# Fitting a minibinder to the helical face of a maleylpyruvate isomerase domain protein

An aspartate stands out at this binding site, a negative charge at the end of a row of leucines on one helix. The target is a mycothiol-dependent maleylpyruvate isomerase metal-binding domain-containing protein from Actinomycetes.

Target sequence: MDLFSHAWSALRATVAALADEDFSQPSGCASWLVRDLAYHLIIDAQDVLITLATPADGTPTADATTYWHVTNGPPAAEDPLSALTVRLAAAYEDMALLKFHLDDVGAAAARAAKLADPTARVTTQGQVLTVEDYLTAYVLEWTLHHLDLTAHLPTAPAPPPRPCPIPVRHWNGSRARRSPRPSRTRMCCWPGRGVRPRRRRRRPNSLPLR

Starting minibinder, 63 residues: MKEKDFENITDEELEKLAEKAGKHPNPAIGAALKFFYEFVKNTKNKKHRVFFLEKLKEKYGDL

A model of the two together, with the target as the first chain:
């Protein structure tokens, strides 16, 4: 069994099974609701797609442990990238659309990972890794995010949503509050930068359905 | 404490941790923990095993 595919499939299945009200609960990531973390998983899947399409030459400069720098404390809620994540996640007023996008992009990332040569080199965030080490770093990320996703869920999982994605609960009800907080720029669950900073500015056409 | 045990943890001990995790009263947490320990067991590099267990303990330590 491929550990990357299994960890990713399990995490995506958990998101698909969430009830609409679960998305408004705090996650295990400081400052992020479950909704915000679920959106972050779309960014993770996009990072996988981009990195696997970005070959490199040369000796790897990082491996599965050094890539994350995960010993840096949790990111501050005031981090502009964390705040941007919250704003972009809020644009998904219908949780069925968030689930659809995650499933669509996530399935593509899974297929790309399955087809990749594990010994090939890729580059991301100024580092060179083997595909195998890059995907192993994401197994760690996915398994920790799975715990982050479920940190405050009830002991009995909600039934799966119906096939027709019509909200049946307080899907667009009042928000609890988000807790913008402290100072240093980090992603909530990544002490370094798990998602490449955006530097190219095309138009803000950021959510393709394909 | 647990860091010392992490350096010497065996595949059998990881299997027992995974089995115990599968019995967690919250099935979603149990499944995630079970998979985490299986991931660690399938990690051949001992330094990587220690690192991954330390990350789990740092945030979700005494589950």

All structures and binding outcomes here come from a prediction model, with nothing measured at the bench.

The binder lays its third and fourth helices against the target's Leu140, Leu144 and Leu147, and its Lys59 forms a salt bridge with that aspartate, Asp148. Each trial mutates the parent, the best binder so far, and is compared with it.

## The ends of the leucine row

Trial 1 is H48K+Y60T. Binder His48 hydrogen-bonds to target Asp63, while Tyr60 rests on target Leu147 and hydrogen-bonds to Asp148. The variant scores below the parent and is dropped. The binder shifts, Lys48 pairs with target Asp133, and Thr60 only grazes Leu147. The lost hydrogen bonds may be the cost, though either mutation could be responsible.

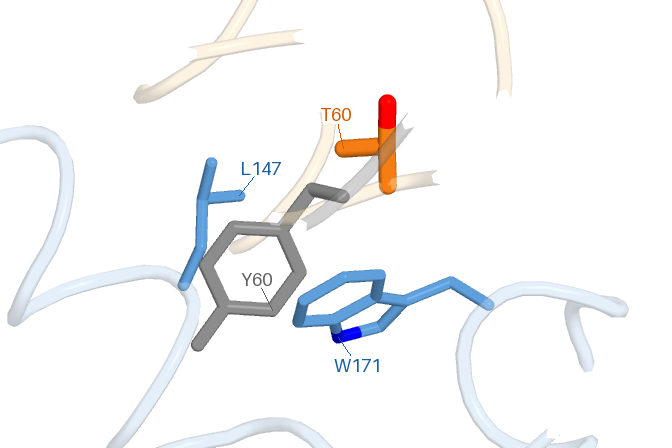
Y60T near target Leu147 and Trp171, with the old binder laid onto the new pose, the old side chain gray, the new one orange and target residues blue. Only one of the repeated predictions is pictured each time, with dashes for its possible hydrogen bonds; the text counts only contacts that most of the models share.

Trial 2, I29R+Y37F, changes an isoleucine that skims target Leu147 and Thr150 and a tyrosine with no lasting target contact. Predicted binding is greatly improved, and this becomes the parent. Arg29 lies against both target residues, hydrogen-bonding to Thr150 and the Leu147 backbone. Phe37 remains off the interface, so arginine's reach and hydrogen-bond donors are the likelier explanation.

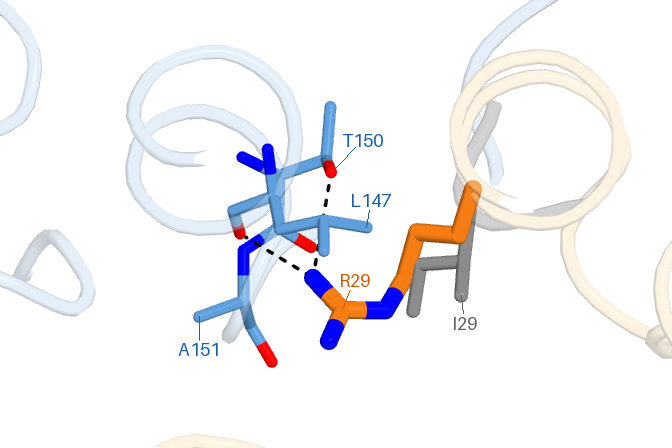
I29R beside target Leu147, Thr150 and Ala151.

## Around target Thr150 and the central leucines

In trial 3, A28F+F36H, binder Ala28 starts at the fringe of target Thr14, His146 and Thr150, and Phe36 leans on target Thr143. The result is inferior by the score and is discarded. Phe28 gains contact with target Thr14, Ala17, Thr150 and Pro157, and His36 hydrogen-bonds to Thr143. These added contacts do not explain the decline.

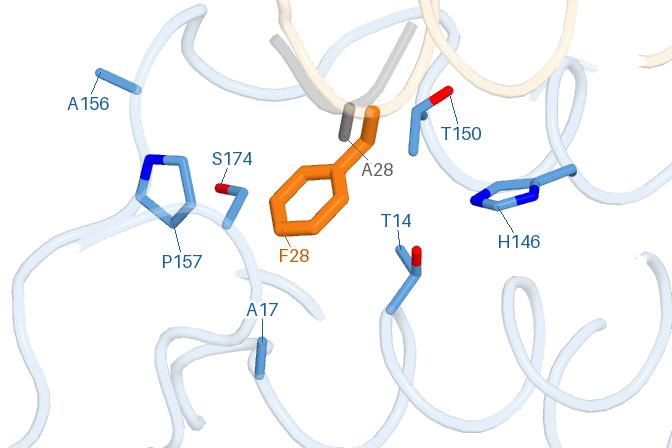
A28F among target Thr14, Ala17, Thr150 and Pro157.

Trial 4 is N42E+F52Y. Binder Asn42 brushes target Leu3, and Phe52 sits against target Thr65 and Leu140. The variant scores above the parent and replaces it. Both new side chains keep the same partners, leaving the cause unclear, although binder Asn26 gains a hydrogen bond to the backbone of target Ala156.

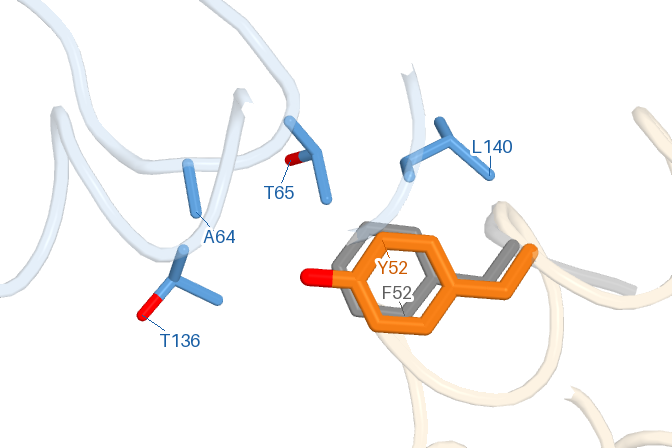
F52Y beside target Thr65 and Leu140.

Trial 5, N26D+R29E, alters Asn26, which hydrogen-bonds to the target backbone at Leu153 and Ala156, and Arg29, which holds target Leu147 and Thr150. Predicted binding is sharply reduced, so the parent stays. Both new side chains lose those bonds. Carboxylates cannot donate hydrogen bonds to backbone carbonyls, a plausible reason for the loss.

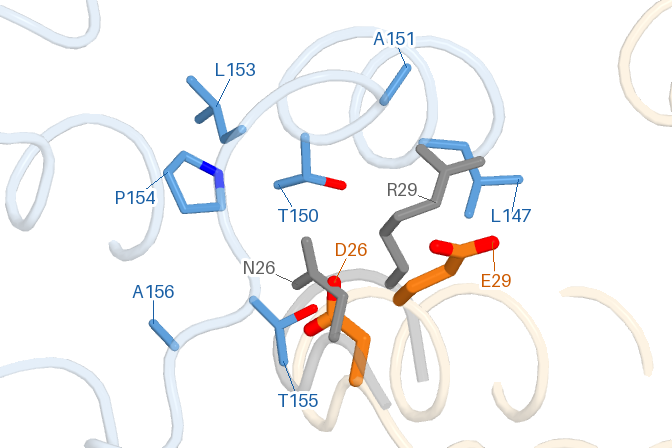
N26D+R29E near target Leu147, Thr150, Leu153 and Ala156.

Trial 6, R29I+E42Q, exchanges the same arginine along with Glu42, which lies just within reach of target Leu3. This design is predicted to bind more weakly and is set aside. Gln42 settles onto Leu3, while Ile29 touches target Thr150 without hydrogen bonding. Nonpolar contact seems a poor substitute for arginine's bonds.

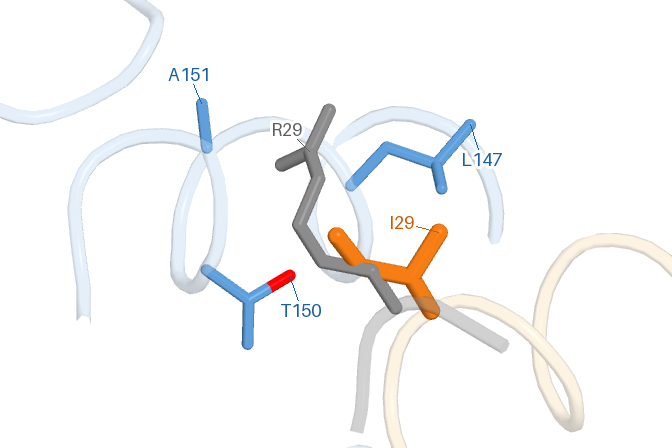
R29I beside target Leu147, Thr150 and Ala151.

## The middle of the binder's third helix

Trial 7 is A32T+F51N. Binder Ala32 faces target His146 and Leu147, and Phe51 nestles among target Thr65, Trp68, His69 and Leu140. Predicted binding is essentially unchanged, and the parent is kept. Thr32 adds a hydrogen bond to His146, while Asn51 retains only Thr65. A gain may offset a loss, or neither may matter much.

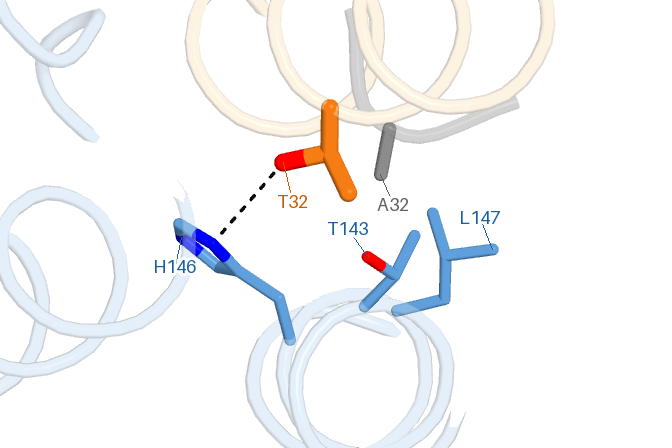
A32T against target Thr143, His146 and Leu147.

Trial 8, R29I+F35E, replaces the arginine bonded to target Leu147 and Thr150 and a ring covering target Leu3, His6, Ala7 and Val139. The pair scores below the parent and is not kept. Ile29 makes no hydrogen bonds, and Glu35 trades the ring's broad contact for a hydrogen bond to His6. Either loss could account for the result.

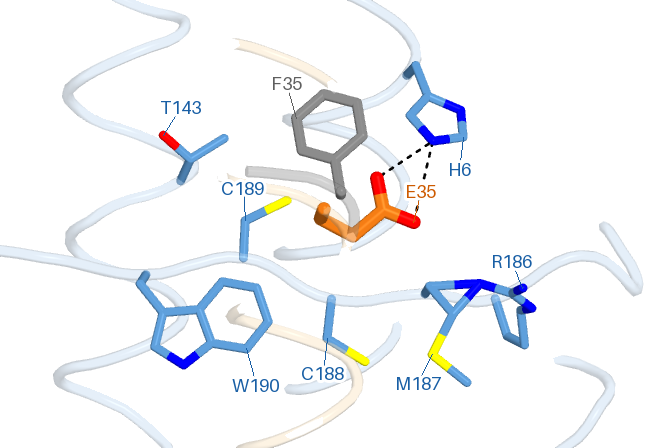
F35E near target His6, Thr143 and Cys189.

In trial 9, A32I+Y60T, the outgoing alanine touches target His146 and Leu147, and the tyrosine engages target Leu147 and Asp148. The design is predicted to bind more tightly and becomes the parent. Ile32 keeps alanine's partners, Thr60 hardly reaches the target, and in a shifted pose binder Lys59 lies along target Leu144 and Leu147. Since Y60T also appears in the lower-scoring trial 1, extra nonpolar bulk at position 32 is the likelier benefit, though the parents differ.

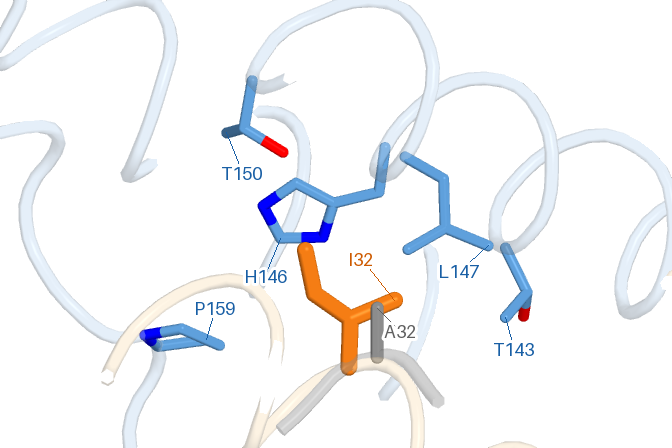
A32I among target Thr143, His146, Leu147 and Pro159.

## The binder's aromatic cluster near target Thr65

Trial 10, F51L+Y52V, swaps neighbouring rings that both touch target Thr65 and Leu140, with Phe51 also reaching Trp68 and His69. Predicted binding is reduced, and the parent stands. The binder moves, Leu51 loses His69, and Val52 loses Thr65. These shorter aliphatic side chains may cover the patch less fully.

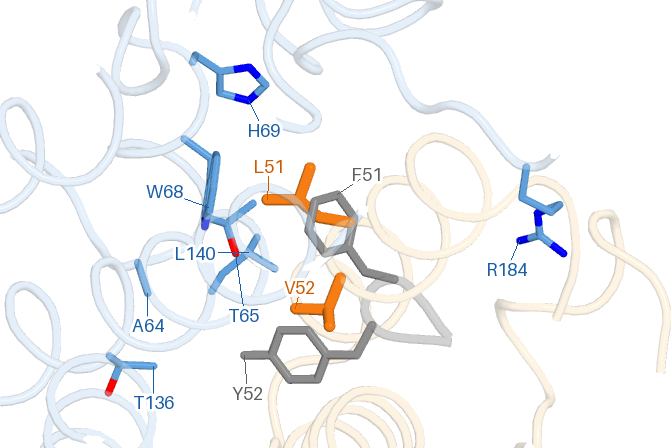
F51L+Y52V near target Thr65, Trp68, His69 and Leu140.

Trial 11 is L33F+F51Y. Binder Leu33 rests on target Leu147, and Phe51 occupies the patch around target Trp68. The variant scores about level with the parent and is not adopted. Phe33 keeps Leu147, and Tyr51 keeps its partners except Trp68, suggesting that both positions have room for a little more bulk.

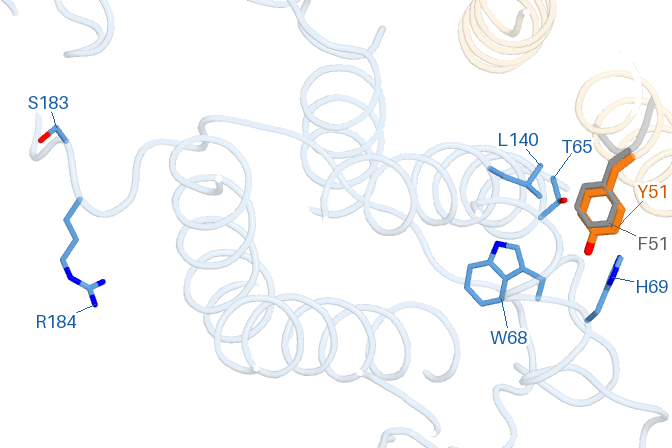
F51Y beside target Thr65, Trp68, His69 and Leu140.

Trial 12, R29E+F51L, changes that same phenylalanine and the arginine bonded to target Leu147 and Thr150. The combination is inferior by the score and goes no further. In a shifted pose, Glu29 makes only glancing contact and Leu51 keeps just target Thr65. Asn51 has similarly sparse contact in trial 7 without a net penalty, which points tentatively to the loss of arginine.

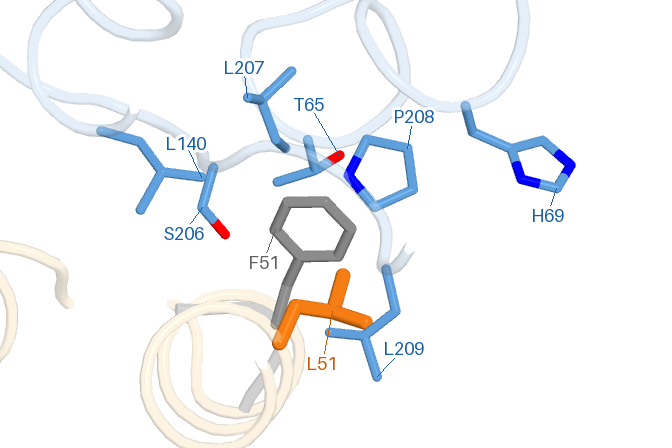
F51L near target Thr65, His69 and Leu140.

In trial 13, F39L+Y52I, binder Phe39 spans target Leu3, Thr136, Val139 and Leu140, while Tyr52 bridges target Thr65 and Leu140. The design scores far below the parent and is dropped. Leu39 gives up Thr136 and Leu140, and Ile52 gives up Thr65. Shrinking both side chains probably leaves the centre of the interface loosely filled.

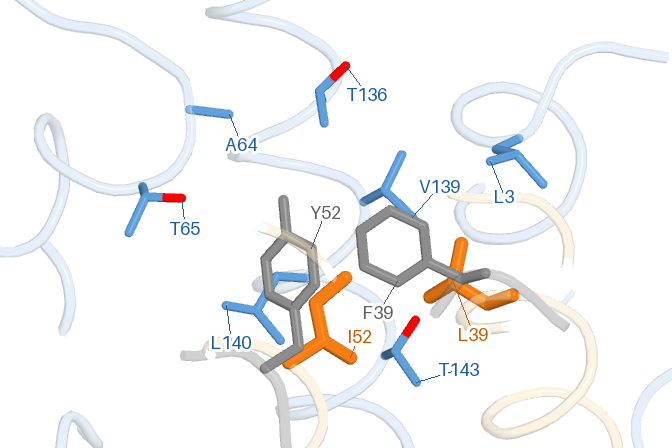
F39L+Y52I among target Leu3, Thr65, Thr136, Val139 and Leu140.

## The charged borders of the site

Trial 14 is R29I+H48L. Binder Arg29 hydrogen-bonds to target Leu147 and Thr150, and His48 to target Asp63 and Thr65. Predicted binding is greatly reduced, leaving the parent in place. Ile29 scarcely meets the target, and Leu48 sits on target Ala64 and Thr65 without hydrogen bonds. Removing polar anchors at both ends of the interface is the probable cause.

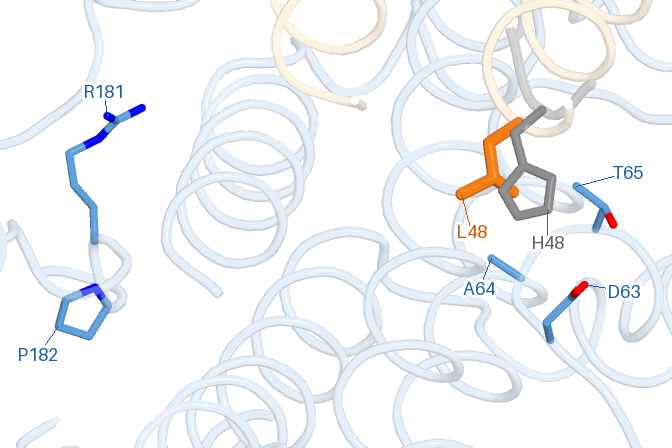
H48L beside target Asp63, Ala64 and Thr65.

Trial 15, Y52R+K55R, replaces a tyrosine touching target Thr65 and Leu140 and a lysine touching Leu140. The score hardly moves, and neither mutation is carried forward. Arg52 loses Thr65, while Arg55 extends to target Leu144. Arginine's long stem may preserve enough cover over the leucines.

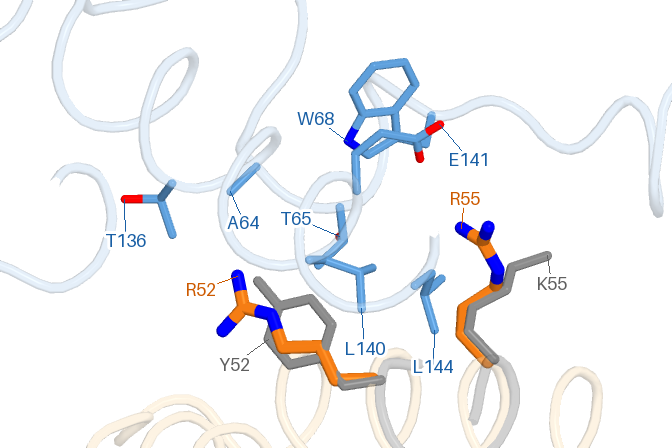
Y52R+K55R near target Thr65, Leu140, Glu141 and Leu144.

Trial 16 is F36M+E42S. Binder Phe36 lies on target Leu140 and Thr143, and Glu42 touches target Leu3 and forms a salt bridge with Arg162. Predicted binding is about the same, so the parent remains. Met36 keeps the ring's partners, while Ser42 loses the salt bridge, as does binder Glu38. Methionine appears to fill the space adequately, and pairing with Arg162 may add little.

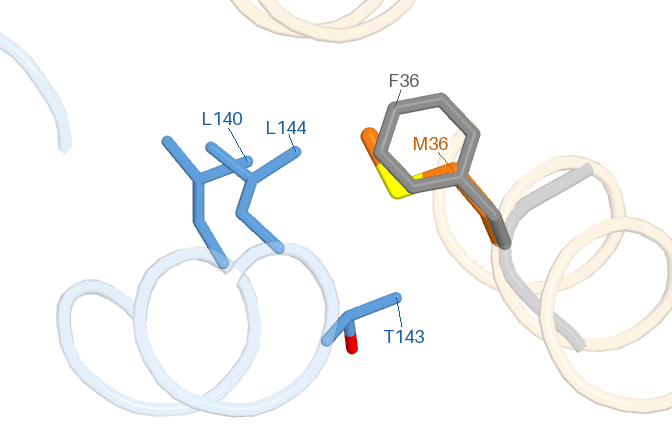
F36M against target Leu140, Thr143 and Leu144.

## The whole interface

The best design comes from trial 9. It carries I29R+A32I+Y37F+N42E+F52Y+Y60T and is far superior to the start by the score, with a confidently predicted interface.

Final sequence: MKEKDFENITDEELEKLAEKAGKHPNPARGAILKFFFEFVKETKNKKHRVFYLEKLKEKTGDL

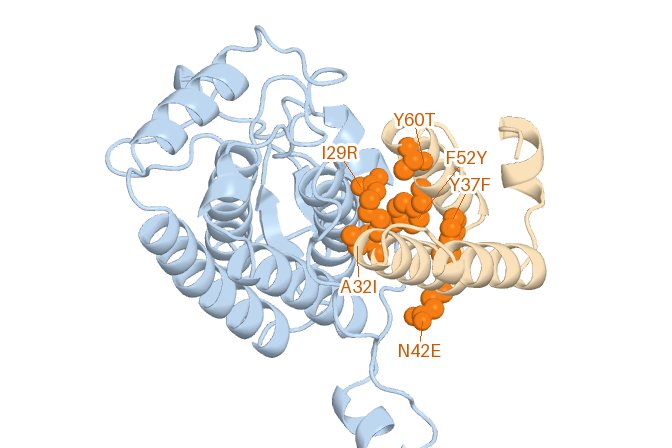
The final complex, with the target pale blue, the binder pale orange and side chains that differ from the start as orange spheres.

Because every trial pairs mutations, preferences at single positions are inferences. The predictions favor a nonpolar centre with hydrogen bonds at both ends. At one end, binder Arg29 has the most consistent support, bonding to target Thr150 and the Leu147 backbone, while binder Asn26 holds the adjoining target loop. At the other, binder His48 meets target Asp63 and Thr65.

Between them, the favored binder places Ile32 against target His146 and Leu147, and aromatic rings at positions 35, 39 and 52 across target Leu3, Val139 and Leu140. Its Lys59 pairs with target Asp148, though that lysine is never varied. Binder positions 33, 36, 42 and 51 accept some alternatives, as does 52 when arginine arrives together with Arg55, and position 60 can do without tyrosine.

The predictions argue against acidic residues at binder positions 26, 29 and 35, isoleucine at 29, lysine or leucine at 48, and smaller aliphatic side chains at 39 and 52.